# Designing a minibinder for a YokE-like PH domain

The surface covered by this binder lies near the target's N-terminus, where a helix and its neighboring loops display hydrophobic and charged side chains. The target is a YokE-like PH domain-containing protein from Micrococcaceae, and the binder is a helical protein of 90 residues.

Target sequence: MAWTPAQQSFLDAQMRNAQGRGARFWAVDKLLPPEEIVYDYLTCTLKSDSFPLLMVTNRRVLYTERKLFRGWVIASELPAYQVAGASYEQRWITGRVHVHGRDGSRITCKVRLGPQEAEWIQYMVTLINQLATGRGTTGH

Starting binder: QAAAASLGGEDLDRLVRELRPSFRRVARRFQRVFGEEEAPDEEEERLFQELQRLQRRFLAEAERRYPLNPAQKRAVDREFRRRFLEALQQ

Co-folded model of the target and the binder:
Amino acid sequence: MAWTPAQQSFLDAQMRNAQGRGARFWAVDKLLPPEEIVYDYLTCTLKSDSFPLLMVTNRRVLYTERKLFRGWVIASELPAYQVAGASYEQRWITGRVHVHGRDGSRITCKVRLGPQEAEWIQYMVTLINQLATGRGTTGH
Amino acid sequence: QAAAASLGGEDLDRLVRELRPSFRRVARRFQRVFGEEEAPDEEEERLFQELQRLQRRFLAEAERRYPLNPAQKRAVDREFRRRFLEALQQ
């Protein structure tokens, strides 16, 4: 069985990152076209039984969820050219990552992290902001 | 001593051969779990932990045989990821 670029790039990201709970590889297998390249991802929290993913790919930023009867779905997405930036809002022991669209739309992801994951959140915000800056400066 | 000072592809090939049964076992589990059947969350977590253990073992063996600076450690990890993805294609 040949593994797609999407599957390989996601697994590569998974191997680079020691996030506490493993990402659900099935989200990639079910949701991404085979040629899409995952740059990295952040495991989010929505409900205790769900581990949603905020993924950054060569084409878009997307937020996936696992629905009870539908399985994995793309709950929100922003094409790469529409990404204006990202920010992090910290509450006590939880936080929210916001991805801002140039059209005013927004993806918001709740995160619950220990001290080790704070660096990962900052890395992801920086990655998204760099993506947005490159698109904002060249446009081409 | 020269091998300890310079880590090349042949050295990493040798290390992969020594760990080949572990590479094959973990790769086959990935292939089975991510074929047509969605595994229980607990099984996916154990599989991810097994992969992490293999990754740590690979780096530890490389460090035991060769003095590595931070850039070389990153290169070893990059090579592990490449070789594991290759194993998934077999």

All structures and outcomes here are computed predictions, with no affinity measurements behind them. Mutations are always in the binder, and the residues they contact are the target's. Each design is built from and compared with the current lead, initially the starting binder, and its mutations are kept only if it takes the lead.

## Phenylalanine 80 to tryptophan

What does a larger ring do in helix 3? Predicted affinity decreases sharply. Phe80 rests against the target's Met15, whereas the mutant cannot be placed with confidence. The indole may be too bulky here.

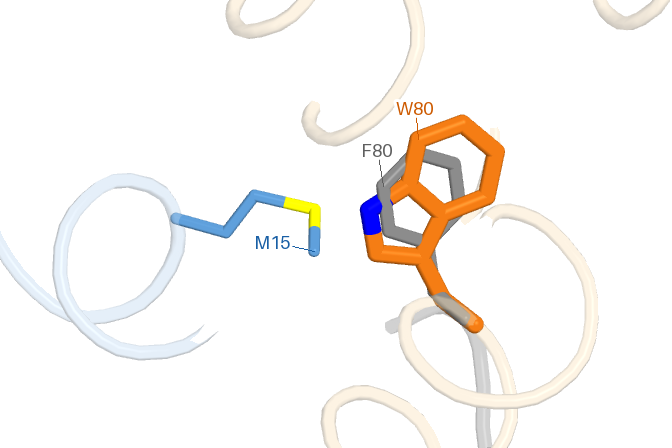
Phenylalanine 80 to tryptophan near Met15, overlaid on the lead's pose, with old side chains gray, new ones orange and target residues blue in all close-ups. Here and below, any dashes link polar atoms that lie close in one sampled model; the description keeps to bonds found in a majority of the models.

## Arginine 29 to leucine and phenylalanine 48 to leucine

How do new leucines in helices 1 and 2 fare? The design is a far poorer predicted binder, with no dependable pose. Arg29 has no consistent target partner, while Phe48 lies against Gln14 and Gly22. Losing that ring is a plausible cause, though neither mutation is isolated.

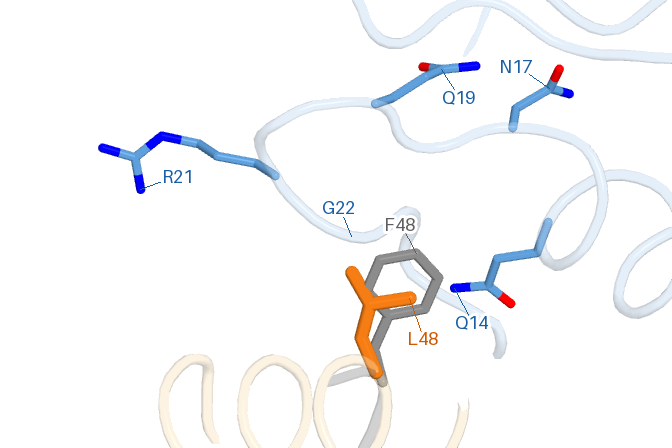
Phenylalanine 48 to leucine, overlaid near target Gln14, Arg21 and Gly22.

## Phenylalanine 34 to isoleucine and leucine 51 to isoleucine

What follows from introducing isoleucine in helices 1 and 2? The modelled interface deteriorates severely. Phe34 meets the target's aromatic Trp3, Phe25 and Trp26, and Leu51 meets Met15. Either mutation could spoil the fit, and no reliable complex emerges to distinguish them.

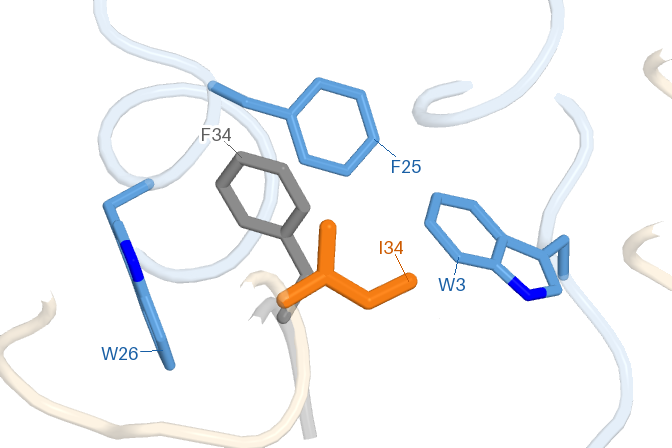
Phenylalanine 34 to isoleucine, overlaid near target Trp3, Phe25 and Trp26.

## Leucine 88 to glycine

What happens near the end of helix 3? The mutation is computed to be highly unfavorable, leaving the pose uncertain. Leu88 packs against Trp3 and hydrogen-bonds to it through its own backbone. Glycine removes the packing surface and may loosen the helix.

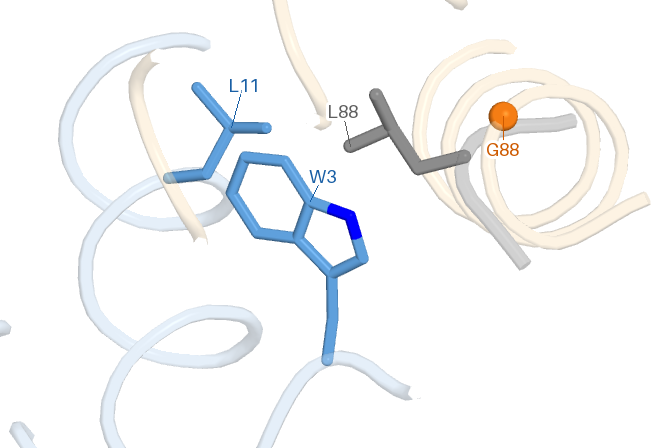
Leucine 88 to glycine, overlaid near target Trp3 and Leu11.

## Alanine 39 to tryptophan

How does a large aromatic fare in the loop before helix 2? By the model, the design is much less likely to bind. Ala39 only grazes Trp26, which does little to explain why the mutant has no credible pose. Crowding is possible.

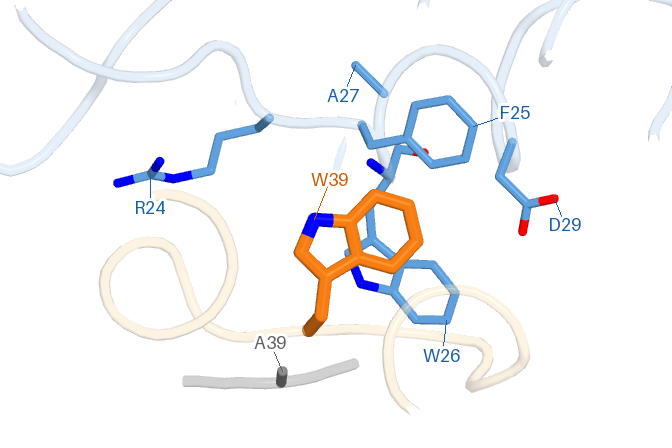
Alanine 39 to tryptophan, overlaid near target Arg24, Trp26 and Asp29.

## Glutamate 37 to tyrosine

And a ring earlier in that loop? Predicted affinity decreases steeply. Glu37 merely brushes Trp26, and the tyrosine version finds no convincing placement. So faint a contact leaves the result unexplained.

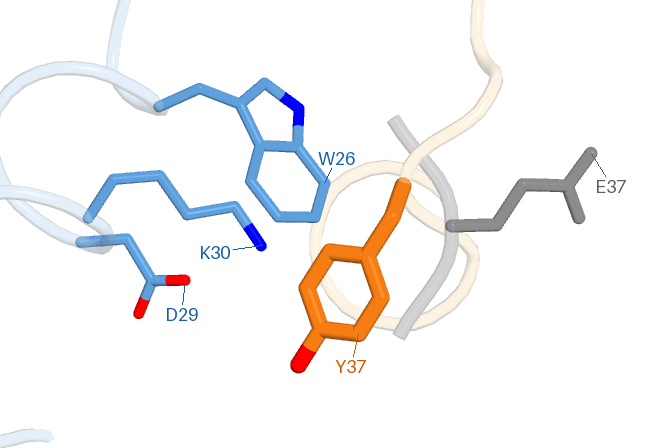
Glutamate 37 to tyrosine, overlaid near target Trp26, Asp29 and Lys30.

## Leucine 88 to valine

Does valine behave differently from glycine here? This too is a much poorer predicted binder, without a trustworthy pose. Both replacements are shorter and less suited to helices, suggesting that packing against Trp3 needs leucine's reach or helical preference.

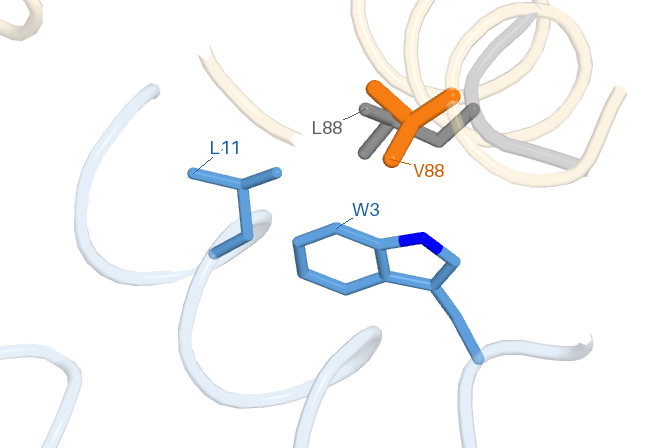
Leucine 88 to valine, overlaid near target Trp3 and Leu11.

## Phenylalanine 84 to alanine

What does a small side chain do at this helix 3 position? The modelled interface deteriorates greatly, and the pose becomes doubtful. Phe84 covers Leu11 and Met15, a hydrophobic patch that alanine's methyl group probably cannot fill.

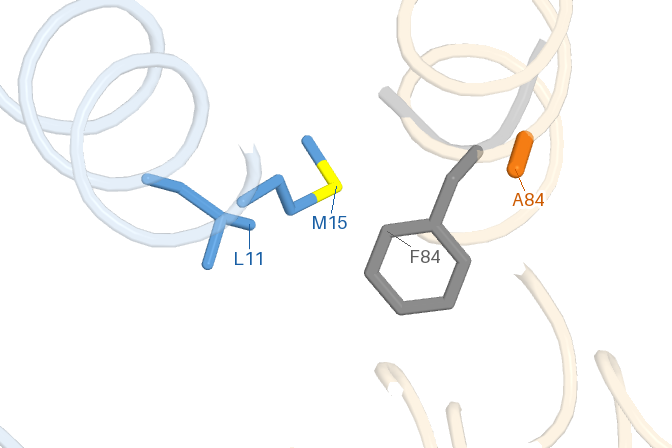
Phenylalanine 84 to alanine, overlaid near target Leu11 and Met15.

## Leucine 51 to isoleucine

How does this helix 2 mutation fare alone? It is computed to be strongly unfavorable, with no secure pose. Isoleucine matches leucine in size but branches nearer the backbone, so the fit against Met15 seems to depend on shape. This mutation could by itself account for the earlier double-isoleucine result.

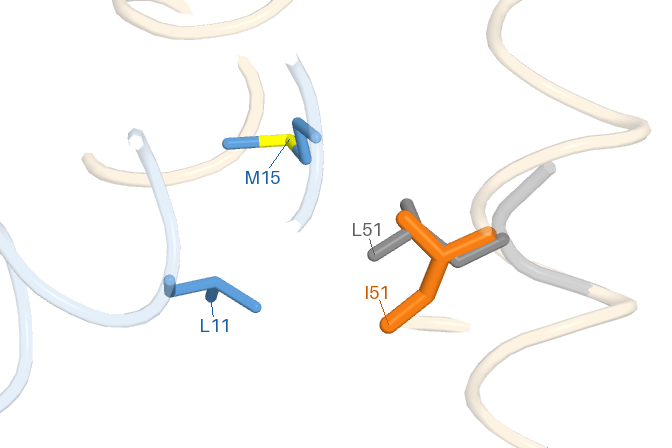
Leucine 51 to isoleucine, overlaid near target Leu11 and Met15.

## Phenylalanine 30 to serine and arginine 81 to serine

What do serines in helices 1 and 3 bring? Predicted affinity decreases drastically, and no firm placement remains. Phe30 contacts Trp3 and Leu11. Arg81 forms a salt bridge with Asp12 and lies along Met15 and the like-charged Arg16. Serine probably reaches neither set of partners, but the two effects cannot be separated.

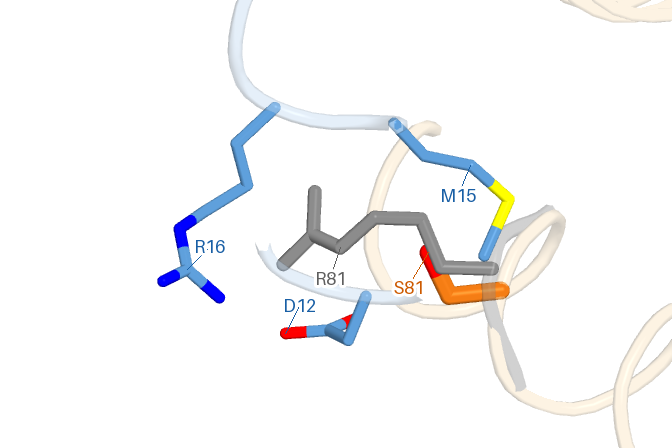
Arginine 81 to serine, overlaid near target Asp12, Met15 and Arg16.

## Glutamate 37 to tyrosine and glutamine 55 to isoleucine

Does a helix 2 mutation alter the loop tyrosine's outcome? The model again finds binding far less likely, and the pose unresolved. Gln55 touches Met15 and hydrogen-bonds to its backbone, a bond isoleucine's side chain cannot make. Since Tyr37 alone already fares badly, this says little about position 55.

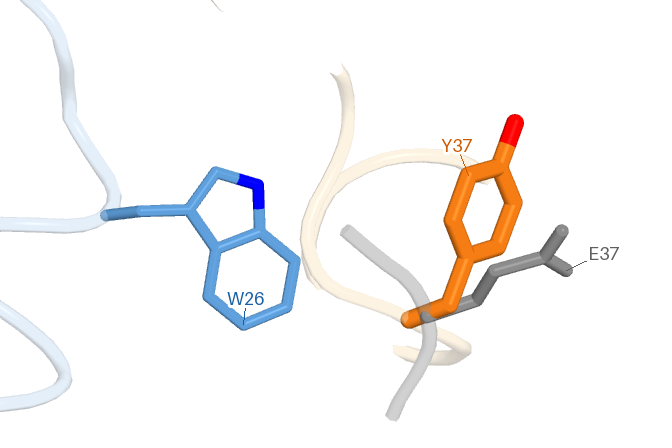
Glutamate 37 to tyrosine, overlaid near target Trp26.

## Glutamine 31 to glutamate and glutamine 89 to methionine

What comes of replacing glutamines in helices 1 and 3? The pair is computed to be very unfavorable and yields no reliable complex. Gln31 skims Trp3, while Gln89 packs against it and hydrogen-bonds to its backbone. Losing that bond or adding the negative charge might be responsible.

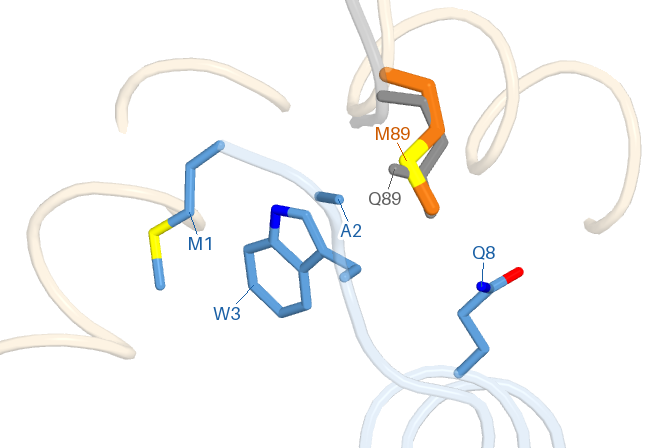
Glutamine 89 to methionine, overlaid near target Met1, Trp3 and Gln8.

## Leucine 51 to tryptophan

How does this position respond to more bulk? The modelled interface deteriorates markedly, leaving no well-defined pose. With both isoleucine and tryptophan faring badly, the space beside Met15 appears closely matched to leucine.

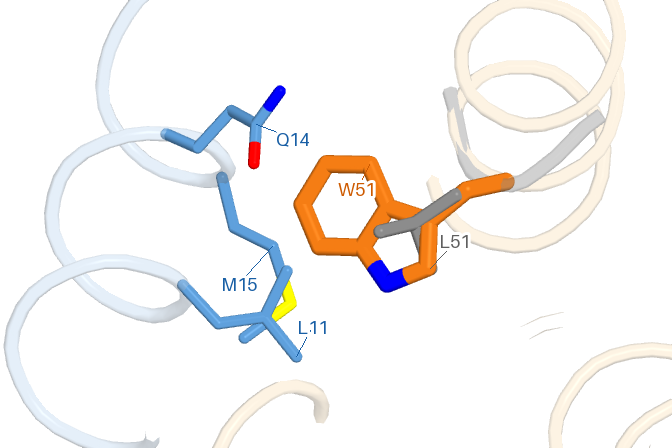
Leucine 51 to tryptophan, overlaid near target Leu11, Gln14 and Met15.

## Glutamate 44 to methionine and phenylalanine 84 to arginine

What if helix 2 loses a charge and helix 3 gains one? The result is a far poorer predicted binder, of uncertain placement. Methionine cannot reproduce Glu44's salt bridge with Arg24 or its hydrogen bond to Trp26, and arginine brings charge to the Leu11 and Met15 patch. The alanine result makes losing Phe84 a plausible cause, without isolating it here.

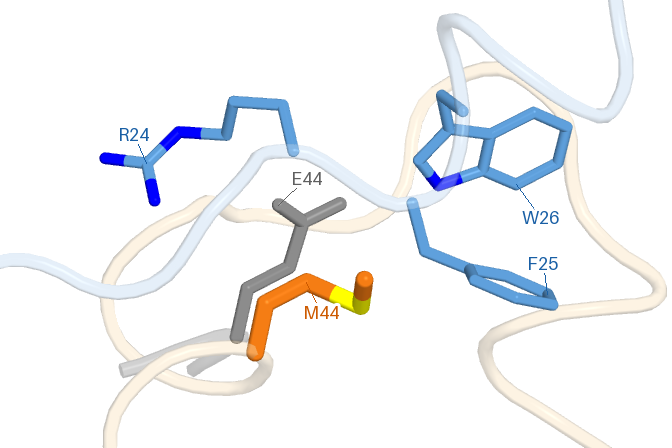
Glutamate 44 to methionine, overlaid near target Arg24, Phe25 and Trp26.

## Phenylalanine 34 to valine and glutamine 55 to alanine

How do smaller residues in helices 1 and 2 fare? Predicted affinity decreases greatly, and the model settles on no pose. Valine offers less surface to Trp3, Phe25 and Trp26, and alanine forfeits the side-chain bond to Met15's backbone. Either loss could matter.

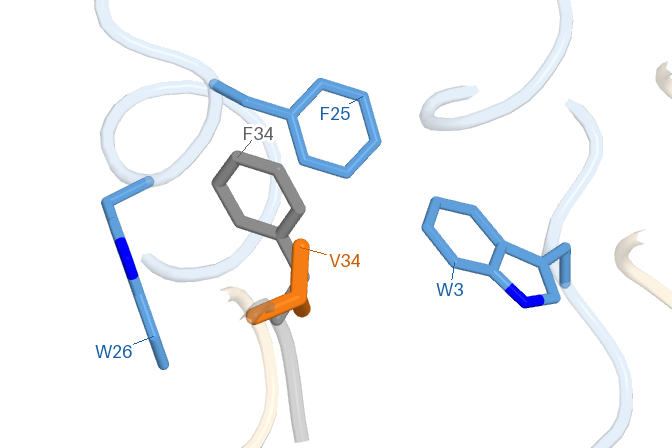
Phenylalanine 34 to valine, overlaid near target Trp3, Phe25 and Trp26.

## Glutamine 52 to phenylalanine

What does an added ring do in helix 2? The modelled interface improves, and this design becomes the current lead. Gln52 hardly reaches Asn17, whereas Phe52 packs against Gly20. Having no side chain, glycine plausibly leaves backbone exposed for a flat ring to cover. Elsewhere, the binder's Phe48 gains contact with Leu11, and its Glu44 now packs against Arg24 and hydrogen-bonds to Phe25's backbone.

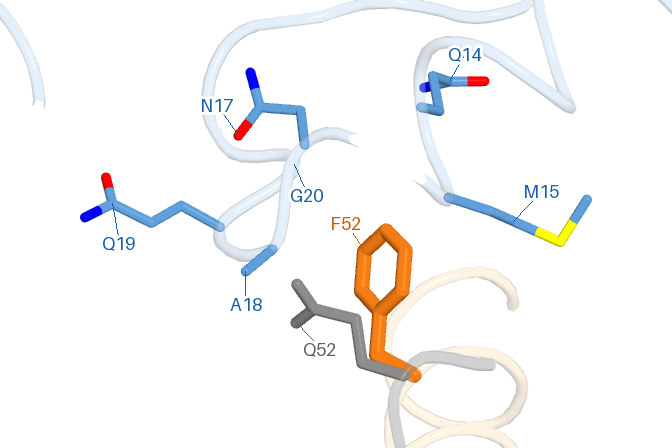
Glutamine 52 to phenylalanine, near target Asn17, Ala18 and Gly20.

## Glutamine 31 to isoleucine and phenylalanine 52 to threonine

How do beta-branched residues in helices 1 and 2 compare? By the model, binding is much less likely, and no clear pose survives. In the current lead, Gln31 rests on Trp3 and Phe52 on Gly20. Threonine probably covers that glycine poorly, but either mutation could also strain its helix. Neither is kept.

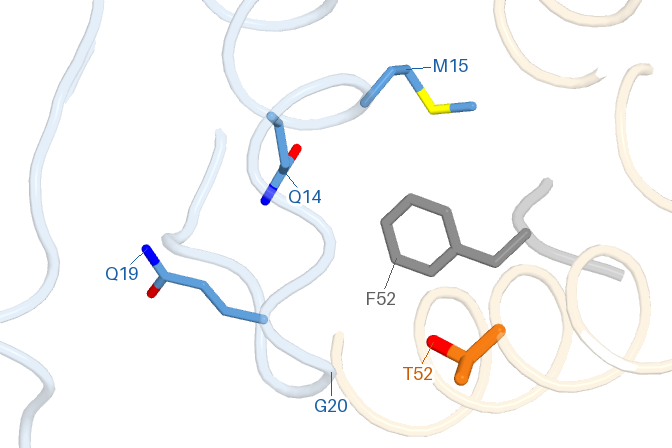
Phenylalanine 52 to threonine, overlaid near target Gln14, Gln19 and Gly20.

## Glutamate 44 to glutamine and glutamate 45 to aspartate

What follows from neutralizing one helix 2 acid and shortening its neighbor? Predicted affinity increases, and the design takes the lead. Gln44 keeps contact with Trp26 and gains Ala23, giving up Glu44's packing on Arg24 and bond to Phe25's backbone. Asp45 trades Glu45's salt bridge with Arg24 for packing on Arg21 and a hydrogen bond to Gly22's backbone. The binder's Gln31 also loses its Trp3 contact. A closer fit to the target's loop may outweigh these losses, though neither mutation can be credited alone.

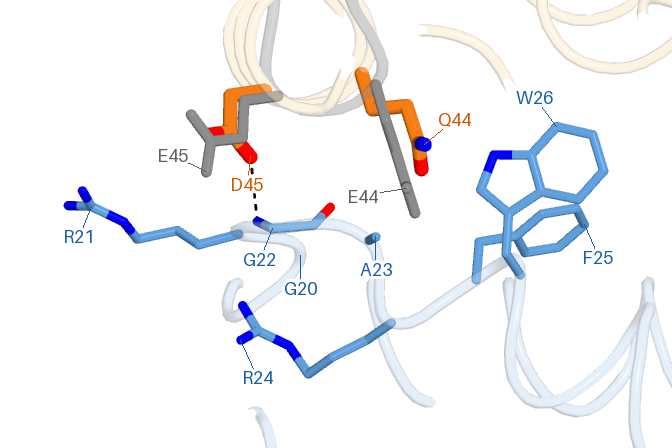
Glutamate 44 to glutamine and glutamate 45 to aspartate, near target Arg21, Gly22, Ala23, Arg24 and Trp26.

## The resulting binder

The best design overall carries glutamate 44 to glutamine, glutamate 45 to aspartate and glutamine 52 to phenylalanine. It is a far better predicted binder than the start, with a confidently modelled interface.

Final binder: QAAAASLGGEDLDRLVRELRPSFRRVARRFQRVFGEEEAPDEEQDRLFQELFRLQRRFLAEAERRYPLNPAQKRAVDREFRRRFLEALQQ

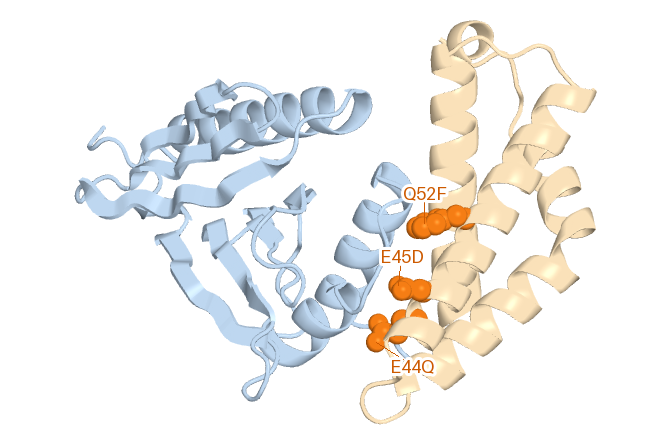
The final complex, with the target pale blue, the binder pale orange and side chains that differ from the start as orange spheres.

## What this target wants from a binder

The predictions favor closely fitted hydrophobic side chains over the target's Leu11 and Met15, supplied by binder Leu51, Phe80, Phe84 and Leu85, with Phe48 reaching Leu11, Gln14 and Phe25. Binder Leu88, Phe30 and Phe34 cover the target's Trp3, and Phe34 extends to Phe25 and Trp26. Single mutations support keeping positions 51, 80, 84 and 88, while evidence for the others is less direct.

Along the target's loop, the model favors phenylalanine at 52 against Ala18 and Gly20, and the polar pair Gln44 and Asp45. Binder Gln55 hydrogen-bonds to Met15's backbone, Arg81 pairs with the target's Asp12, and binder Glu38 and Asp41 pair with its Arg66.

The predictions argue against shrinking positions 84 or 88, beta-branching at 51 or 88, tryptophan at 51 or 80, and the bulky aromatics tried at loop positions 37 and 39.